The target was a bacterial DUF3330 domain-containing protein.

Target sequence: MTPRYAILTCPVCWNEIELDDKTITYNFKEYIFTFCSQECYNKFNEEPNYYIEIMLSSINHKCSCGGNCCCNE

Starting antibody Fv, with VH and VL each numbered sequentially: VH: QVQLVESGPEMRKPGESLKISCKTSGYSSSSHFIAWVRQLPGKGLQWMGIIFLRSGEARYHPSVQGHVTMSTDSSLTTAYLQWSSLKASDTGIYYCARADLYELQLLIMDSWGQGTLVTVSS VL: DIQLTQSPDSLAVSLGERATINCKSSQSLLFRSTQRNYLAWYQHKSGQPPKLLFFWASTRASGVSDRFSGSGSGTDFTLTIDNLQAEDVALYYCQHLKGSPKNFGQGTKLEIK

The two are predicted to dock like this:
């Protein structure tokens, strides 16, 4: 079973998220998108695919599990 | 490997306009965050803001909000930093940097341009 | 806004000795959900762009010598340079990565004594 992975940068404001039980989330494929505020989430909902693409395209793949980076091996 | 090449040195007088550039090249040049960081004389490094090249959407440090504009070109590979009216206090070296999302947690400036010297004096 | 204060503003250290640079944040940079401190260190040599040394306070960036180490948590952070070499002469900056604006410290100038 593959768990979903939280993206801890808000796709709307691009600020860092402290994940807690009040954090607004949105599930998409293997990811959990997180938001710093209701305002950011409302903006996200106007064009979800736009914001999803921004965050997914920015992932540093050097940290994939095959390299000497900060991934889980 | 992403490379960032900035435009050459600029000399201007207060009140003049200026647009400097940061051209990205490499394997995936169009889907990047580009941050701008400047070094002002005697003040060290200052984060100015960040732009996503493909959308042209930007976020600014409050101290430069309304004073500078970040933009991109139609090819989505060049970031611009622009002033409509320069001040002498804008004199400094302006760096662009690529920011990538590390471990799904944090945008990190891991590649830098060589810097553009901007001199604003009477 | 989060402010970073570095100390000292400048220091001179003999070759082969240890340099210690401190960074104090006005707010905690610890994210409890990740157990990481969102702080970066940079080296800025004359005539070169800034170079990332550490992120998450203690995670070494690619190509950074083992003589450098980053430590600390919460509000107090330290960059340590062991066995100081002539090529280490530079300005050093901390930067917080907890929200916006992502302010740098005022910088610390490191020289050879």
């Amino acid at each position: 079973m593959t768990p979903r992975y939280a993206i801890l940068t808000c796709p709307v404001c691009w600020n860092e998220i402290e994940l807690d039980d009040k954090t607004i989330t949105y599930n998409f494929k293997e990811y959990i998108f997180t938001f710093c505020s209701q305002e950011c989430y409302n903006k996200f909902n106007e064009e979800p695919n736009y914001y999803i693409e921004i965050m997914l395209s920015s992932i540093n793949h050097k940290c994939s599990c095959g390299g000497n980076c900060c991934c889980n091996e | 490997q992403v490379q960032l090449v900035e435009s050459g040195p600029e000399m201007r007088k207060p009140g003049e306009s200026l647009k400097i550039s940061c051209k990205t090249s490499g394997y995936s040049s169009s889907s990047h965050f580009i941050a701008w960081v400047r070094q002002l004389p005697g003040k060290g490094l200052q984060w100015m803001g960040i732009i996503f090249l493909r959308s042209g959407e930007a976020r600014y440090h409050p101290s430069v909000q309304g004073h500078v504009t970040m933009s991109t070109d139609s090819s989505l590979t060049t970031a611009y930093l622009q002033w409509s009216s320069l001040k002498a206090s804008d004199t400094g070296i302006y760096y662009c940097a690529r920011a990538d999302l590390y471990e799904l947690q944090l945008l990190i400036m891991d590649s830098w341009g060589q810097g553009t010297l901007v001199t604003v004096s009477s | 806004d989060i402010q970073l204060t570095q100390s000292p503003d400048s220091l001179a250290v003999s070759l082969g000795e240890r340099a210690t640079i401190n960074c104090k944040s006005s707010q905690s940079l610890l994210f409890r959900s990740t157990q990481r401190n969102y702080l970066a260190w940079y080296q800025h040599k004359s005539g070169q762009p800034p170079k990332l040394l550490f992120f998450w306070a203690s995670t070494r960036a690619s190509g950074v010598s083992d003589r450098f180490s980053g430590s600390g948590s919460g509000t107090d952070f330290t960059l340590t340079i062991d066995n100081l070499q002539a090529e280490d002469v530079a300005l050093y900056y901390c930067q917080h990565l907890k929200g916006s604006p992502k302010n740098f410290g005022q910088g610390t100038k490191l020289e050879i004594k």

All structures and effects on binding here came from prediction, so they are presumably reasonable guesses, but none was measured.

## Variant 1: VH F33N/L101Q

VH F33N/L101Q was expected to hurt binding greatly. VH F33 had rested against target W14, I54 and S58, and VH L101 against target M55 and I59. The antibody now adopted a different pose, in which the asparagine only grazed target E16 and the glutamine hydrogen-bonded to the backbone of target L8. Polar amides probably suited this largely hydrophobic surface poorly, though their effects could not be separated here.

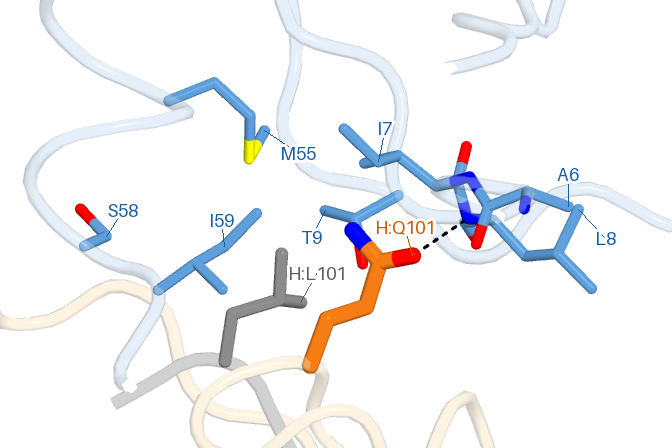
VH L101Q near target L8, M55 and I59, with the old side chain in gray, the new one in orange and target residues in blue. In every panel, a dashed line is a polar contact in that particular model; the discussion ignores those that don't recur across predictions.

## Variant 2: VH D100T/VL F31N

With VH D100T/VL F31N, computed binding went up. Threonine, like the aspartate before it, touched and hydrogen-bonded to target N60. In CDR-L1, VL F31 had lain across target E16, I17 and E18, whereas asparagine hydrogen-bonded to the I17 backbone and still touched E18. VL K98 also gained a salt bridge to target E18. A small polar residue plausibly suited this acidic stretch, but the pair alone could not show which mutation mattered. This variant became the parent sequence.

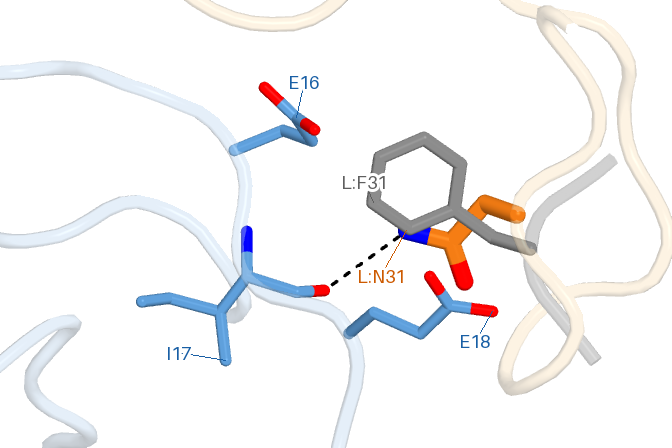
VL F31N beside target E16, I17 and E18.

## Variant 3: VH T100S/Y102S

The CDR-H3 pair VH T100S/Y102S was expected to reduce affinity. Both original residues had leaned on target N60, with the threonine also forming a hydrogen bond. The two serines hardly reached it, which suggested that a hydroxyl group was not enough without some bulk behind it.

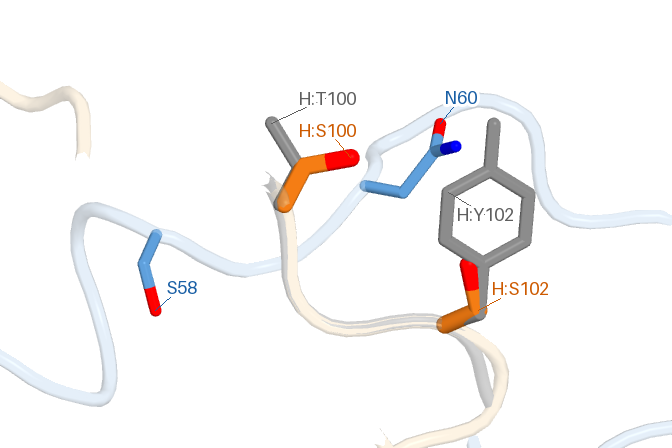
VH T100S/Y102S with target S58 and N60.

## Variant 4: VH E57Y

Computed binding went down with VH E57Y. This CDR-H2 glutamate had touched target W14, formed a salt bridge with target K43 and hydrogen-bonded to target Y50. Tyrosine kept only the W14 contact, so the likely cost was two polar interactions lost without replacement.

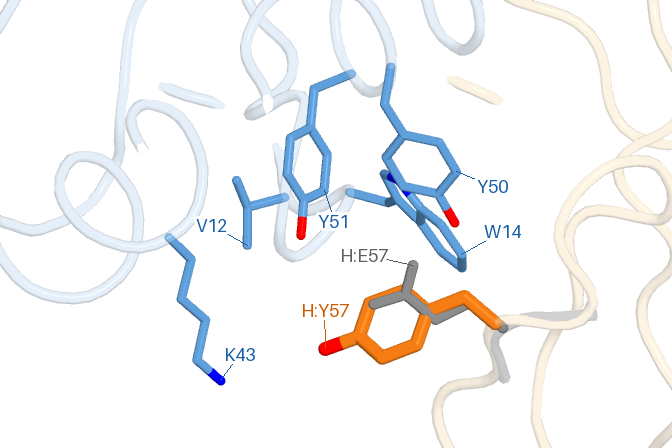
VH E57Y among target W14, K43 and Y50.

## Variant 5: VL N31F

VL N31F, which restored the starting residue, was expected to hurt considerably. The ring again covered target E16 through E18, but the hydrogen bond to the I17 backbone disappeared, as did the salt bridge from VL K98 to target E18. Because VH T100 stayed in place, this reversal isolated the value of VL N31 and suggested that it had driven the gain in variant 2.

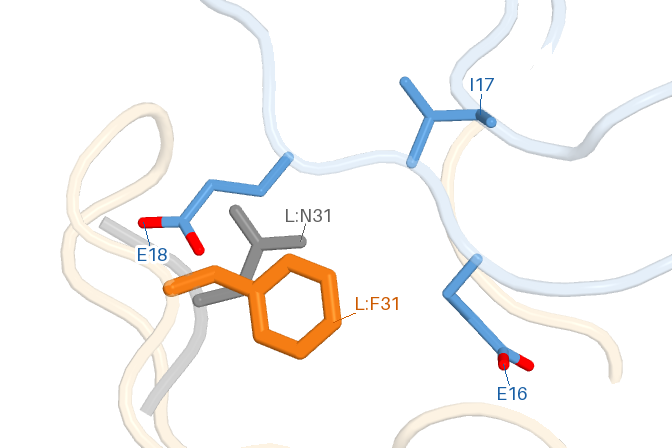
VL N31F alongside target E16, I17 and E18.

## Variant 6: VH L107I

VH L107I was expected to enhance affinity. Leucine at this CDR-H3 position had contacted target T9, while isoleucine reached both T9 and W14. VH E57 also settled against target Y50. Isoleucine branches closer to the backbone, which may have improved the fit beside the tryptophan with no loss of hydrophobicity. The mutation was carried into the parent sequence.

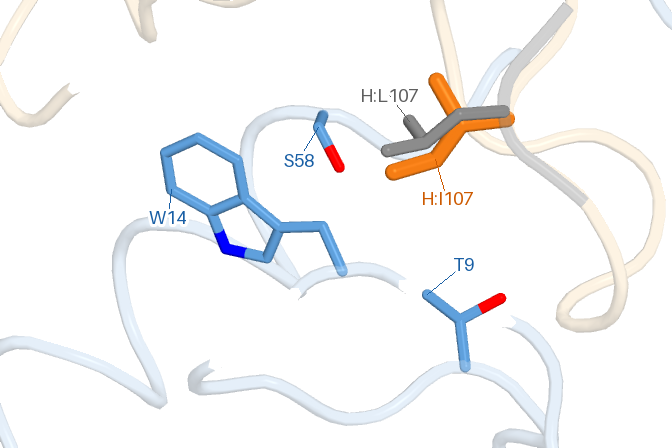
VH L107I next to target T9 and W14.

## Variant 7: VH L104G

On introducing VH L104G, computed binding went down sharply. The leucine, in CDR-H3, had nestled against target I7, Y31 and I59. Glycine kept the backbone hydrogen bond with target L8 and added one to target Y5, but left that hydrophobic patch uncovered. Neighboring VH residues also lost contacts with target T9, M55 and N60, so the leucine probably steadied the whole loop.

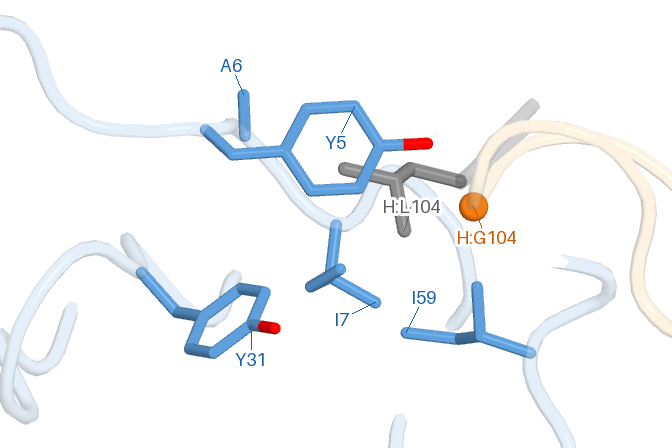
VH L104G with target Y5, I7, Y31 and I59.

## Variant 8: VH R98A/L101Q

VH R98A/L101Q was expected to hurt. VH R98 had only brushed target N60, and alanine made no lasting contact. Glutamine at VH 101 kept the backbone bonds and added hydrogen bonds to target T9, M55 and S58, yet gave up leucine's hydrophobic contacts with M55 and I59. That trade may have been unfavorable, although the arginine could also have been supporting CDR-H3.

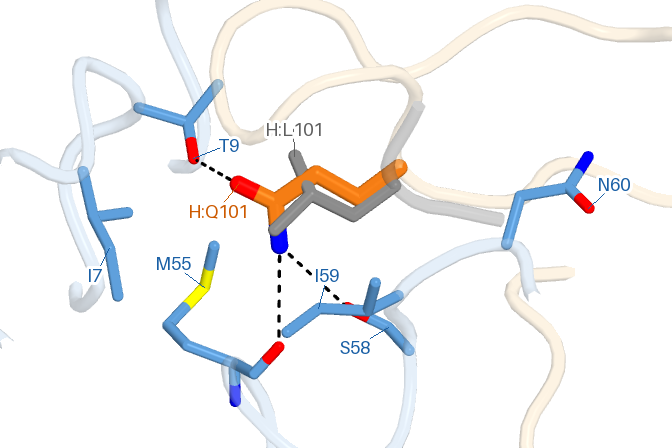
VH L101Q near target T9, M55, S58 and I59.

## Variant 9: VH D110N

VH D110N left computed binding essentially unchanged. Aspartate and asparagine both sat at the fringe of the interface, scarcely meeting target N60, so the charge apparently mattered little. The parent sequence was kept.

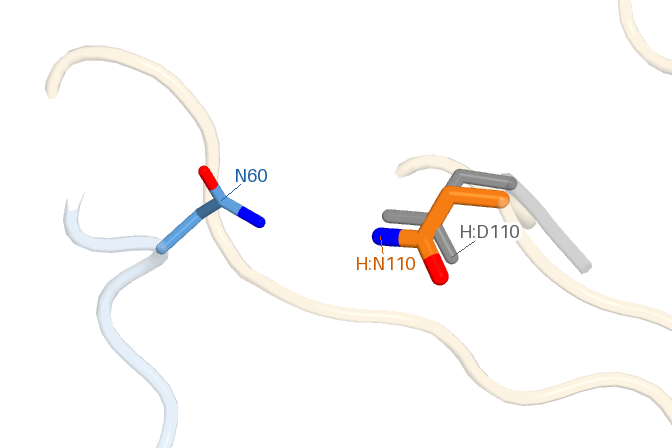
VH D110N and target N60.

## Variant 10: VH D110Y/VL Y38R

Together, VH D110Y/VL Y38R were expected to reduce affinity. The new VH tyrosine only skimmed target C71. Arginine in CDR-L1 kept the contact that VL Y38 had made with target E16 and added a salt bridge to target E18. However, the pose shifted, and VH T100 and Y102 lost their hydrogen bonds to target N60. Either mutation could have caused the shift, which seemed to outweigh the new charge pair.

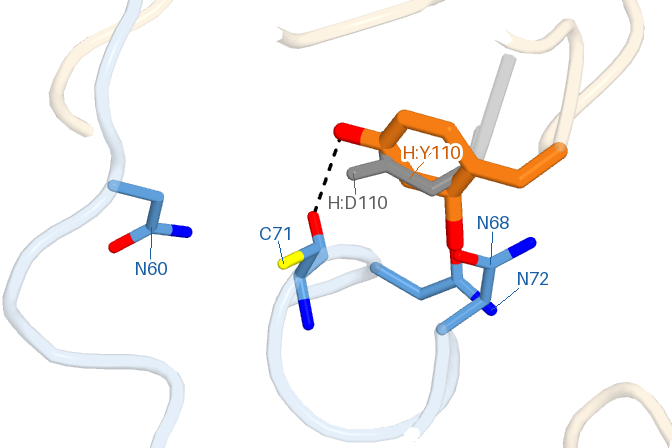
VH D110Y with target N60 and C71.

## Variant 11: VH R54S/E57R

Computed binding held about level with VH R54S/E57R. Serine gave up the salt bridge from VH R54 to target E53. Arginine at VH 57 lost the hydrogen bond to target Y50 and lay near the like-charged target K43. It still touched W14 and Y50, however, while reaching target Y51 and taking over the bond from VH R59 to the target V12 backbone. Gains and losses may have canceled, and the parent sequence stayed.

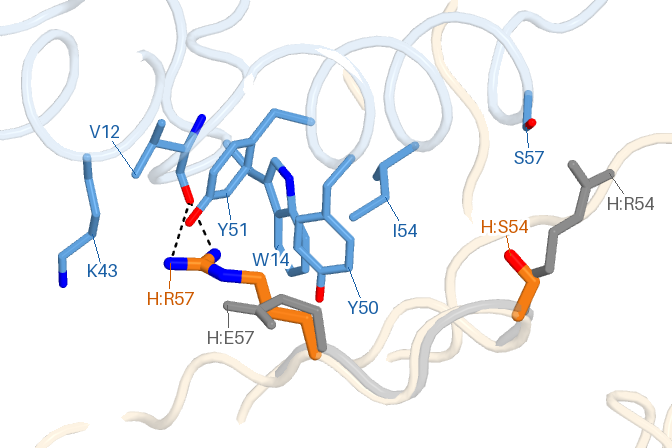
VH R54S/E57R near target V12, W14, K43, Y50 and Y51.

## Variant 12: VH I50R/R59P

For VH I50R/R59P, computed binding went down steeply. Both original residues had flanked target W14, with VH R59 also bonding to the target V12 backbone. The new arginine touched W14 and bonded to its backbone, but proline made no stable contact. The pose moved, and VH F33 left target I54 and S58. A charge beside the tryptophan, a rigid proline, or both probably disturbed the fit.

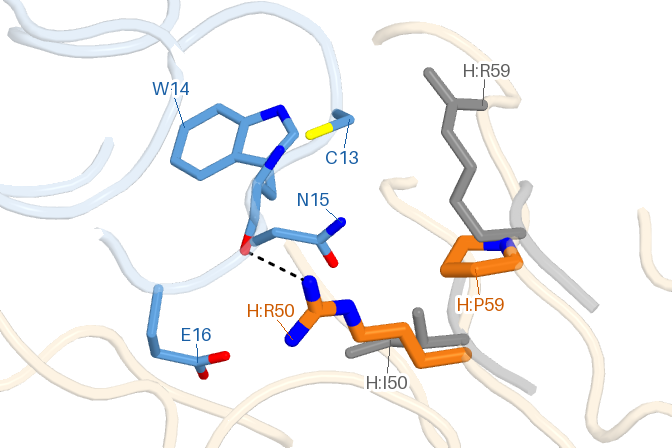
VH I50R/R59P near target W14 and N15, with the old binder overlaid on the new pose.

## Variant 13: VL S33G/L97Y

VL S33G/L97Y was expected to reduce affinity substantially. VL S33 had touched target L19 and hydrogen-bonded to its backbone, and glycine did neither. At VL 97, leucine and tyrosine alike made only glancing contact with target E16, though neighboring VL K98 no longer rested against it. Loss of the serine's bond was the more visible explanation, but crowding by the tyrosine remained possible.

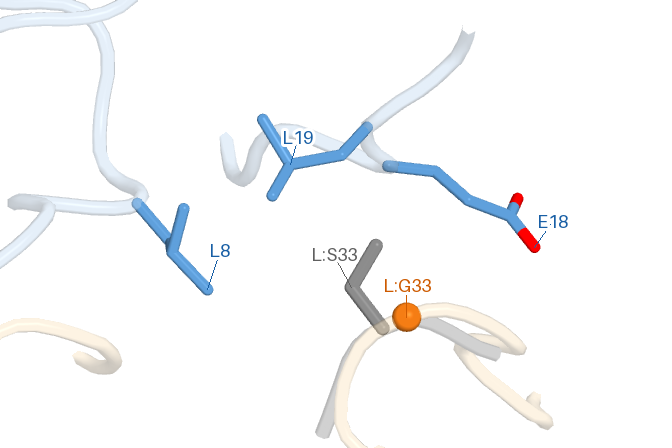
VL S33G beside target E18 and L19.

## Variant 14: VH F33D/VL S100H

A large drop in computed binding followed VH F33D/VL S100H. Aspartate kept the phenylalanine's contact with target W14 but not those with I54 and S58. Histidine lost the serine's hydrogen bond to target N15. The pose shifted, drawing VH I50 and E57 away from W14. As in variant 1, a polar residue at VH 33 accompanied a large predicted loss, again with a second mutation present.

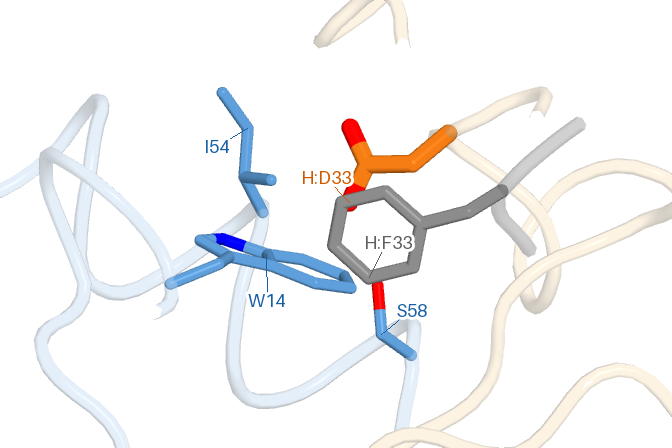
VH F33D with target W14, I54 and S58.

## Variant 15: VH L101Q

On its own, VH L101Q was expected to hurt. Glutamine hydrogen-bonded to target T9 and S58 and still touched I59, but lost leucine's contact with M55 and its backbone bonds to S58 and N60. VH T100 also let go of target N60. New side-chain hydrogen bonds apparently could not replace a hydrophobic anchor, consistent with variants 1 and 8.

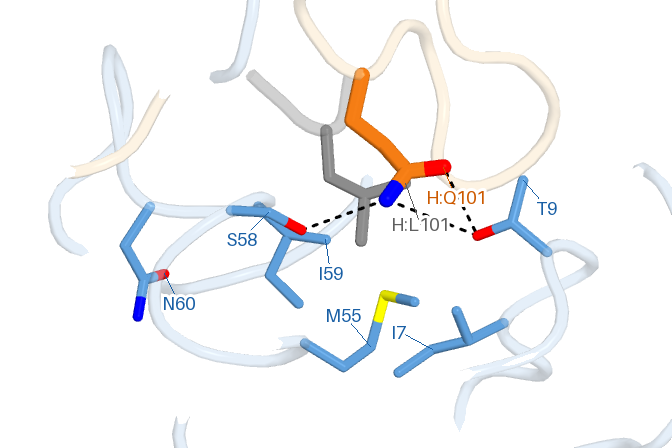
VH L101Q among target T9, M55, S58, I59 and N60.

## Variant 16: VL Y38E

VL Y38E was expected to reduce affinity markedly. Tyrosine had lain against target E16, and glutamate placed a second negative charge in the same spot. VL K98 also stopped resting against E16. Repulsion was the likely cause, although arginine in variant 10 gave no sign that simply reversing the charge would help.

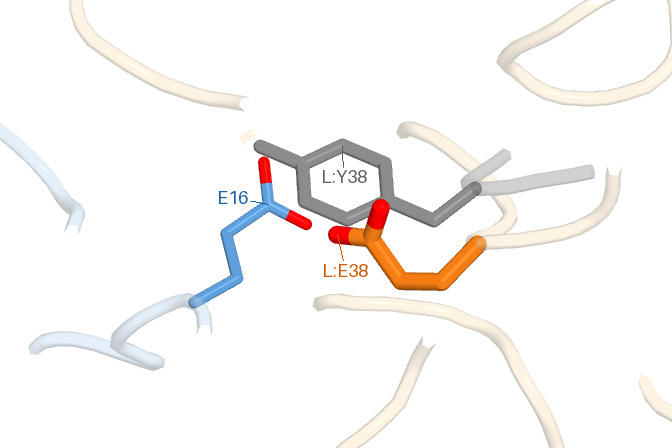
VL Y38E facing target E16.

## What the predictions favored

The best design was variant 6, carrying VH D100T/L107I and VL F31N, and its computed binding was far stronger than that of the starting antibody.

Final sequence: VH: QVQLVESGPEMRKPGESLKISCKTSGYSSSSHFIAWVRQLPGKGLQWMGIIFLRSGEARYHPSVQGHVTMSTDSSLTTAYLQWSSLKASDTGIYYCARATLYELQLIIMDSWGQGTLVTVSS VL: DIQLTQSPDSLAVSLGERATINCKSSQSLLNRSTQRNYLAWYQHKSGQPPKLLFFWASTRASGVSDRFSGSGSGTDFTLTIDNLQAEDVALYYCQHLKGSPKNFGQGTKLEIK

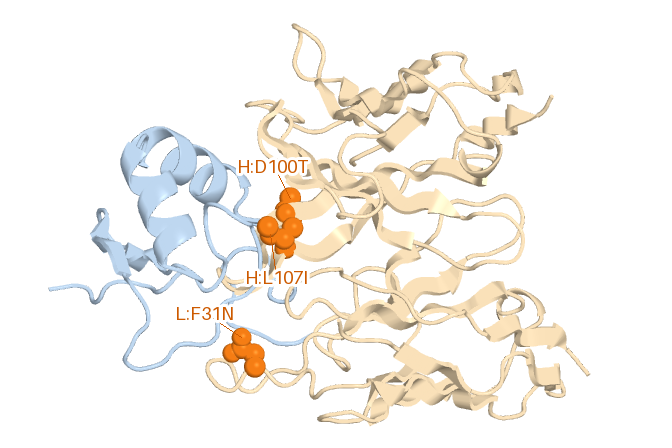
The final complex, with the target in pale blue, the binder in pale orange and side chains that differ from the start as orange spheres.

The predictions favored hydrophobic side chains at the center of the interface: VH L104 against target I7, Y31 and I59, VH L101 against target M55 and I59, and VH I107 against target T9 and W14. VH F33, I50 and F52 completed the cover around W14. At the edges, VH T100 and Y102 held target N60, and VH 57 seemed to need a side chain that kept a polar interaction.

Along target N15 to L19, the predictions favored well-placed polar groups, most clearly VL N31, with support from VL S33, K98 and S100 and with VL Y38 against target E16. They argued against shrinking the hydrophobic anchors or making them polar, putting phenylalanine at VL 31, and placing an acid beside target E16. Extra hydrogen bonds or salt bridges did not raise computed binding when they came at the cost of hydrophobic contact or the established pose.